# Antibody variants against DsrB

The target was protein DsrB from Sodalis glossinidius: MKLHNRVTVKTDGGPRREGTILAVEEFSEGVMYLVSLDDYPTGIWFFNELSSPDGIFVEPVVGETQAK

The starting antibody Fv, with heavy (H:) and light (L:) chains each numbered sequentially, was: VH: QVQLVQSGAEVKKPGASVKVSCKASGYTFTEYYIHWVRQAPGQGLEWMGYIYPGDGLTSYHQNFKDRVTMTRDTSISTAYMELSRLRSDDTAVYYCARFVASGRKGYAMDIWGQGTTVTVSS VL: DIVMSQSPSSLSASVGDRVTITCKSSQSILVRHIKRNPLAWYQQKPGKSPKLLIYWADKLESGVPDRFSGSGSGTDFTLTISSLQPEDFATYYCQQAFGGLTFGQGTKLEIK

Here is the predicted structure of the unmutated complex.
């Protein structure tokens, strides 16, 4: 997932929300995403853990192409 | 060296529009967000929106979404903010700021323009 | 929105004093996985634009005197000026970037 890609984010107990990636940072533990949402246009931080399925918060919108 | 230089002060009547420019120098203009923040007399800082000059992506605060347009011209490293249907409570200093969307600067605005005073009066 | 509340609203102090300004967020802004707080401090002098002092709550921006320091985590943050200089009389703002982007209301530091 790259800068300005459309994504969905996992929320606490609610449906997944659509957003836009504003920043991407890689750490040894996983990938941090700053994701713009309708009510948070400057973004919210989400973290995808490298080796935990339950720790994946940010996913591509179905049909979105990963840029090379 | 690295700087943002804004256009000069404006005096406008209610109902008019204003377009403020913000020229970047000393860094790669297309690689950093430009945020627009205003400050009414004696008040704090109010975020308005941003543009990413690399691809033109914009996002606006809900309070301004109907009246603001942010654009850029990458050939002259310049961002623009246009506010329409001006009213007296739009009287403020308008700032552009470079936002570093990375851990390098903790997601902060590290360079600010000098500000553009817009006065709206009848 | 995450509300940032600064205290005090204004402060009078003398050159050489140690000054402490606080900023409190309405919810934790700690990014748990990296144990960092995306909180910035800005200085604004009358008629001038804001200037970045501190980022990541405690990291000093290049060119900022080391008499400035930041501390705190979660909801409570502090800007400290260890020995106040004449050029430090200004208004100070905190700003969070954890959820949205919001500024504190400012703290005006005046000459006693």

None of these antibodies was made or assayed; all structures and outcomes are predictions.

1. The first variant put leucine in place of H:Tyr50 and asparagine in place of H:Ala101. The tyrosine had touched the target's Leu22 and Thr42 and hydrogen-bonded to its Pro41 backbone, while the alanine had grazed Leu22 and Ala23. The pair was predicted to be harmless but no improvement, and was not kept. Both new residues made only glancing contacts. Gains elsewhere, including a hydrogen bond from H:Ser59 to Ser36, may have offset the loss.

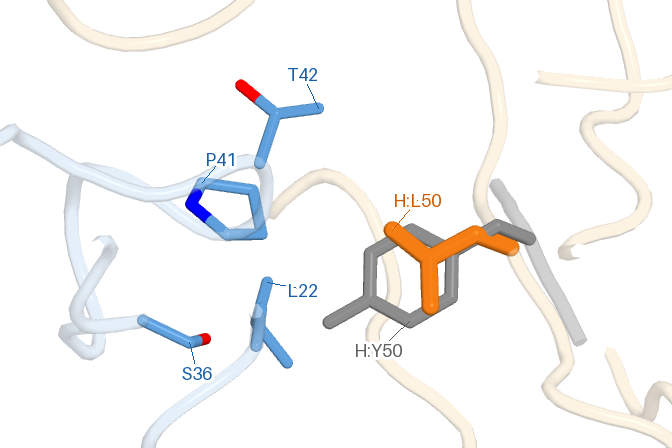
Leucine (orange) in place of H:Tyr50 (gray), with target residues Leu22, Ser36, Pro41 and Thr42 (blue). Here and below, any dashes link polar atoms that lie close in one sampled model; only those that persist from model to model count as bonds in the text.

2. Next came asparagine in place of L:Val31, which had rested on Met32, and lysine in place of L:Gly99, which had skimmed Tyr40, Gly43 and Ile44. This variant was expected to be a far stronger binder and became the working design. In a shifted pose, L:Asn31 lay against Trp45 and hydrogen-bonded to its backbone, L:Lys99 met Asp39 and Tyr40, and H:Ser102 and H:Arg104 gained hydrogen bonds to Glu25. An amide beside exposed backbone and a positive charge near an aspartate both plausibly contributed.

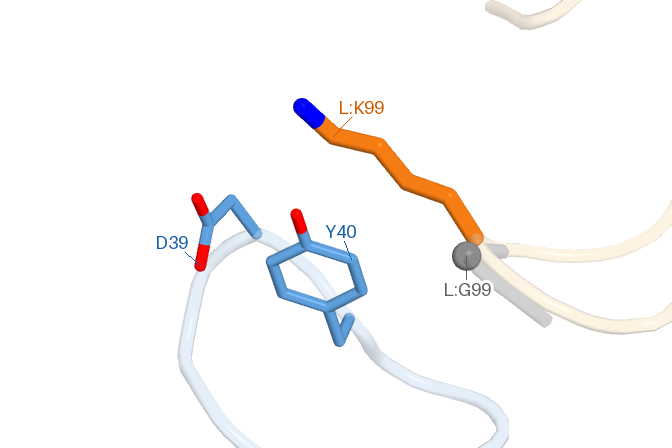
Lysine in place of L:Gly99 beside target Asp39 and Tyr40, with the earlier antibody superimposed on the new pose.

3. Isoleucine went in place of L:Leu101, which had sat against Thr42. The computed effect was neutral, so leucine stayed. Isoleucine made the same contact, suggesting that the branching of this aliphatic side chain mattered little.

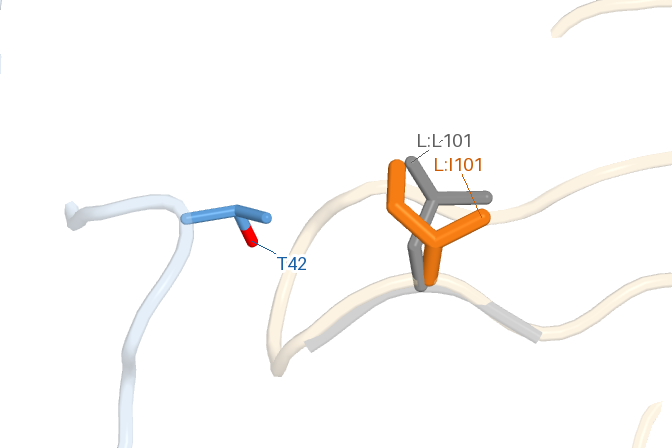
Isoleucine in place of L:Leu101, beside target Thr42.

4. This variant combined aspartate in place of H:Tyr52 with threonine in place of H:Tyr107. The former tyrosine had covered Leu3 and His4; the latter had touched Leu34 and Trp45 and hydrogen-bonded to the Thr42 backbone. The combination was computed to be highly unfavorable. No reliable pose emerged, perhaps because two small polar residues could not replace the rings' broad packing surfaces.

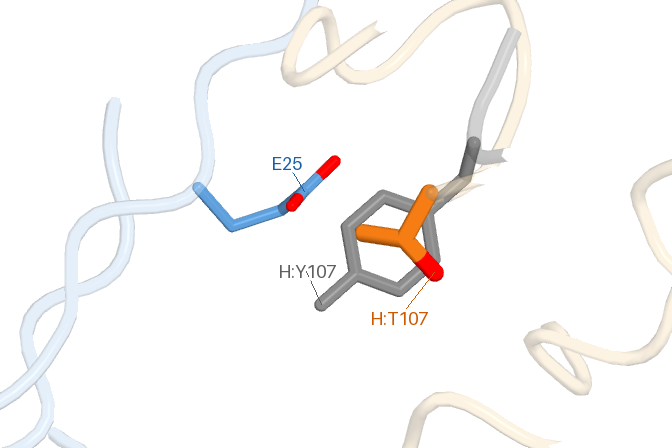
Threonine in place of H:Tyr107, with target Glu25 and the earlier antibody superimposed on the new pose.

5. Alanine was tried in place of L:Ile34, a neighbor of Met32 and Trp45. Predicted binding hardly changed, and isoleucine was retained. Alanine reached only Trp45, but L:His33 gained contact with that tryptophan and a hydrogen bond to the Phe47 backbone, which may have compensated.

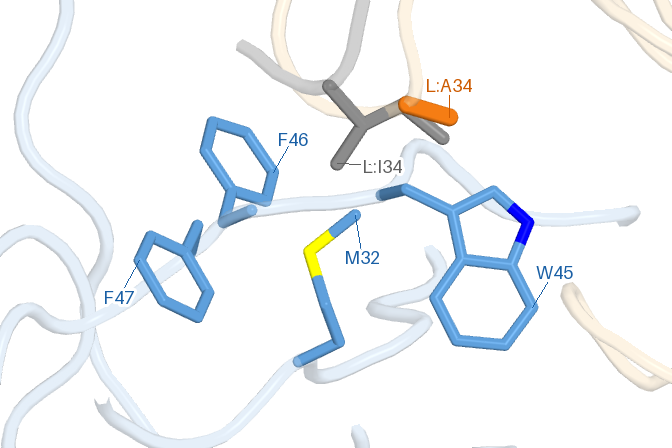
Alanine in place of L:Ile34, with target Met32, Trp45, Phe46 and Phe47.

6. Tryptophan went in place of L:Phe98, whose ring had leaned on Tyr40 and Ile44. The mutation was predicted to be harmless, though without benefit, and was set aside. Tryptophan kept both partners, so the site apparently had room for a larger aromatic ring.

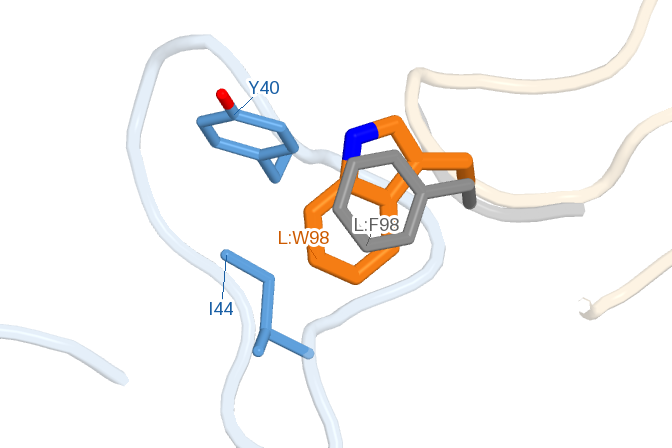
Tryptophan in place of L:Phe98, beside target Tyr40 and Ile44.

7. Phenylalanine was put in place of L:Lys99, which had lain along Asp39 and Tyr40. The variant was expected to be a much weaker binder. The ring settled on Ile44 instead, the pose moved, and H:Ser102 and H:Arg104 lost hydrogen bonds to Glu25. Lysine's reach and charge probably helped hold an orientation that also suited the heavy chain.

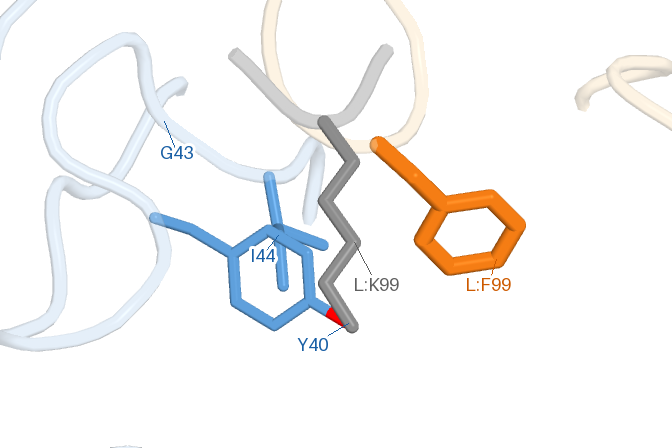
Phenylalanine in place of L:Lys99, with target Tyr40, Gly43 and Ile44 and the earlier antibody superimposed on the new pose.

8. Asparagine in place of H:Tyr52 changed the residue covering Leu3 and His4. This was predicted to be very harmful. The complex could not be modelled with confidence, as had happened when aspartate occupied this position. Since this mutation stood alone, it suggested that the tyrosine's packing was important in itself.

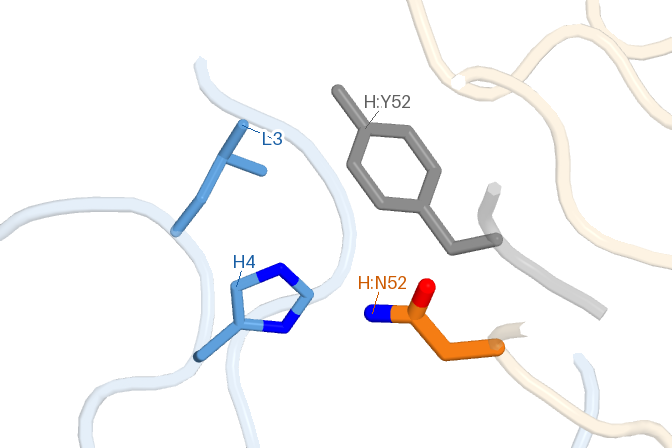
Asparagine in place of H:Tyr52, with target Leu3 and His4.

9. Valine went in place of L:His33, which had nestled against Phe46 and Phe57. The mutation was computed to be unfavorable. Valine still touched both rings, although L:Phe98 lost Ile44. The flat imidazole may have fitted this aromatic patch better than a short, branched side chain.

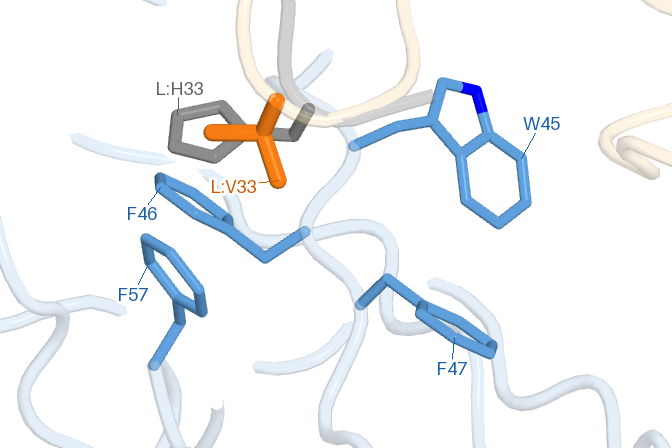
Valine in place of L:His33, with target Trp45, Phe46, Phe47 and Phe57.

10. Isoleucine in place of H:Tyr33 was paired with serine in place of L:Phe98. The tyrosine had rested on Leu22 and hydrogen-bonded to its backbone and to His4; the phenylalanine had touched Tyr40 and Ile44. Together the mutations were predicted to be severely harmful. There was no trustworthy pose to inspect. Losing the hydrogen bonds or either ring could have been responsible.

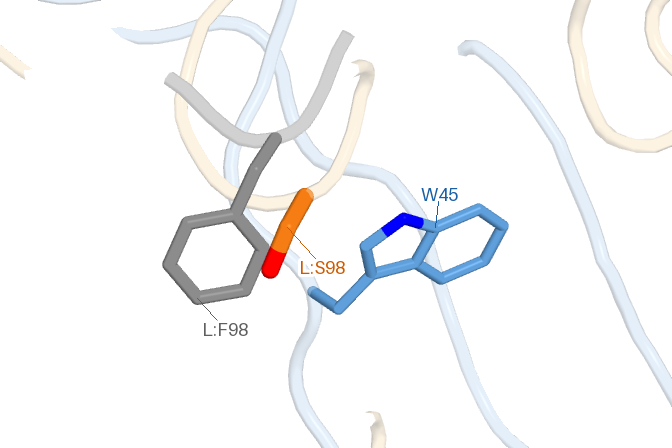
Serine in place of L:Phe98, with target Trp45 and the earlier antibody superimposed on the new pose.

11. Tyrosine was tried in place of L:Asn31, which had touched Trp45 and hydrogen-bonded to its backbone. The result was computed to be strongly unfavorable. Tyrosine contacted Ile44 and Trp45 but bonded to the Gly43 backbone instead, and H:Ser102 lost its bond to Glu25. The longer side chain probably could not reproduce asparagine's fit against the strand.

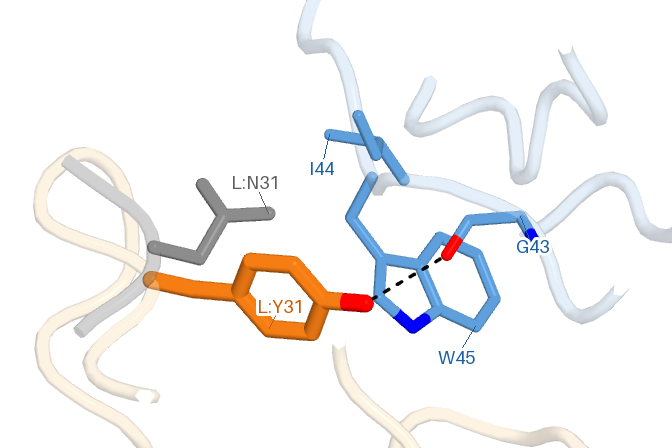
Tyrosine in place of L:Asn31, with target Gly43, Ile44 and Trp45.

12. Aspartate went in place of L:Gly100, whose backbone had hydrogen-bonded to Thr42. It was predicted to be slightly helpful and joined the working design. That bond persisted and the L:Lys99 backbone added another, while H:Tyr50 and L:Leu101 lost their packing against Thr42. The small gain may have come from a subtle adjustment of the light-chain loop.

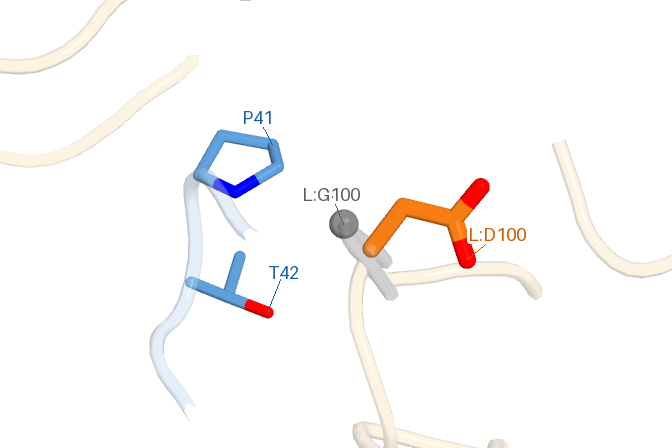
Aspartate in place of L:Gly100, beside target Pro41 and Thr42.

13. This variant carried isoleucine in place of H:Tyr107, which had contacted Leu34 and Trp45, and leucine in place of L:Phe98, then resting on Ile44. It was expected to be a far weaker binder. H:Ile107 touched Leu34 and Thr42 but missed Trp45, and L:Leu98 only brushed its neighbors. Hydrophobicity alone seemed insufficient at one or both of these aromatic positions.

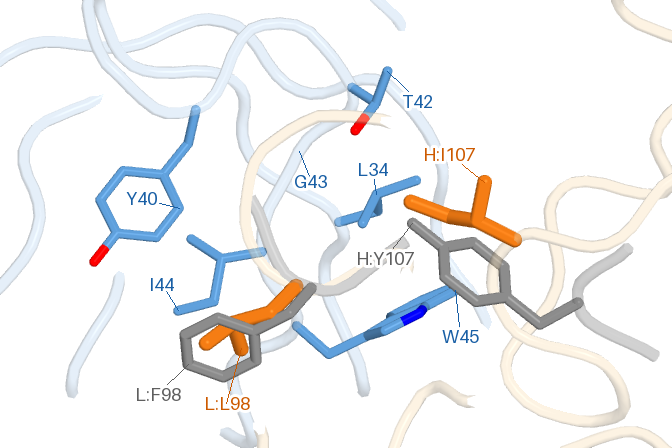
Isoleucine in place of H:Tyr107 and leucine in place of L:Phe98, with target Leu34, Tyr40, Thr42, Gly43, Ile44 and Trp45.

14. Methionine was put in place of L:Asn31, the hydrogen-bond partner of the Trp45 backbone. This was computed to be very unfavorable. Methionine lay against Met32 and Trp45 without that bond, the pose shifted, and heavy-chain hydrogen bonds to Glu25 were lost. Taken with the tyrosine result, this pointed to a need for a short polar side chain.

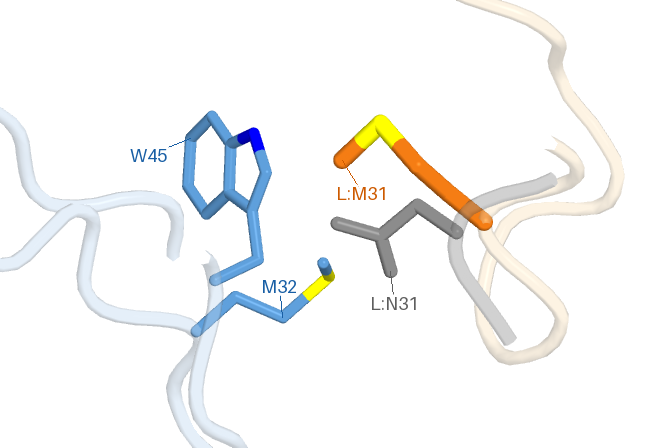
Methionine in place of L:Asn31, with target Met32 and Trp45 and the earlier antibody superimposed on the new pose.

15. Valine went in place of H:Gly103, which had made a backbone hydrogen bond to Glu25. The mutation was computed to be slightly favorable and was carried forward. Valine preserved the bond and reached Phe27, Met32 and Trp45, although L:Trp56 lost contact with Trp45. Covering this hydrophobic patch probably explained the modest gain.

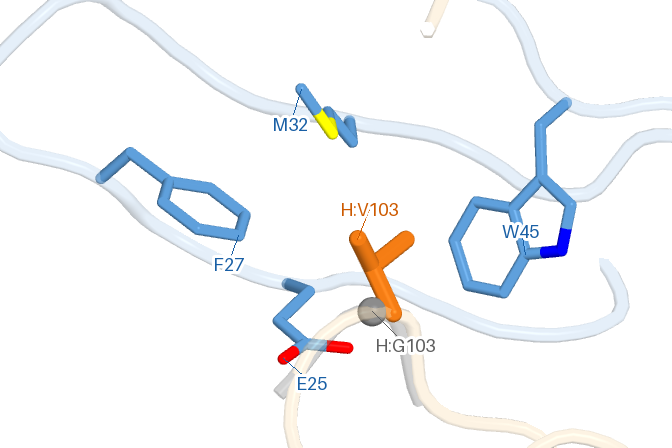
Valine in place of H:Gly103, with target Glu25, Phe27, Met32 and Trp45.

16. Leucine was tried in place of L:Ile34, which still touched Met32 and Trp45. Binding was predicted to be about the same, and the working design stood. Leucine kept both contacts; like the alanine variant, it suggested a tolerant position.

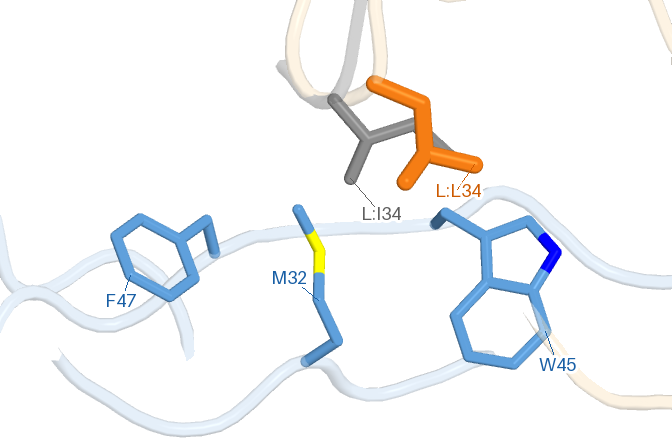
Leucine in place of L:Ile34, with target Met32, Trp45 and Phe47.

The best design carried L:Asn31, L:Lys99, L:Asp100 and H:Val103. Its interface was confidently modelled, and it was expected to be a far stronger binder than the starting antibody.

Its sequence was: VH: QVQLVQSGAEVKKPGASVKVSCKASGYTFTEYYIHWVRQAPGQGLEWMGYIYPGDGLTSYHQNFKDRVTMTRDTSISTAYMELSRLRSDDTAVYYCARFVASVRKGYAMDIWGQGTTVTVSS VL: DIVMSQSPSSLSASVGDRVTITCKSSQSILNRHIKRNPLAWYQQKPGKSPKLLIYWADKLESGVPDRFSGSGSGTDFTLTISSLQPEDFATYYCQQAFKDLTFGQGTKLEIK

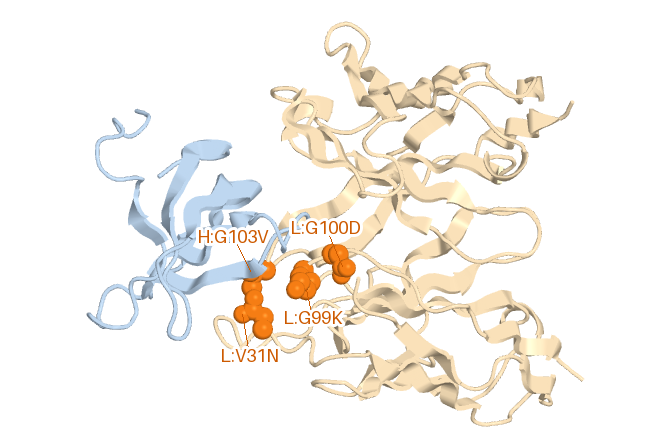
The final complex, with DsrB pale blue, the antibody pale orange and the mutated side chains as orange spheres.

Against DsrB, the predictions most clearly favored a short amide at L:31 to meet the Trp45 backbone, a long positive side chain at L:99 beside Asp39 and Tyr40, and tyrosine at H:52 over Leu3 and His4. Histidine was preferred to valine at L:33. Aromatics at H:33, H:107 and L:98 also seemed worth keeping, though their rings were removed only in paired mutations. A small hydrophobic residue at H:103 and aspartate at L:100 each added a little, while L:34 and L:101 accepted the aliphatic alternatives tried. The predictions argued against shrinking those key aromatics, and against bulky or hydrophobic replacements at L:31 and L:99, which made local contacts but cost the heavy chain hydrogen bonding to the target's Glu25.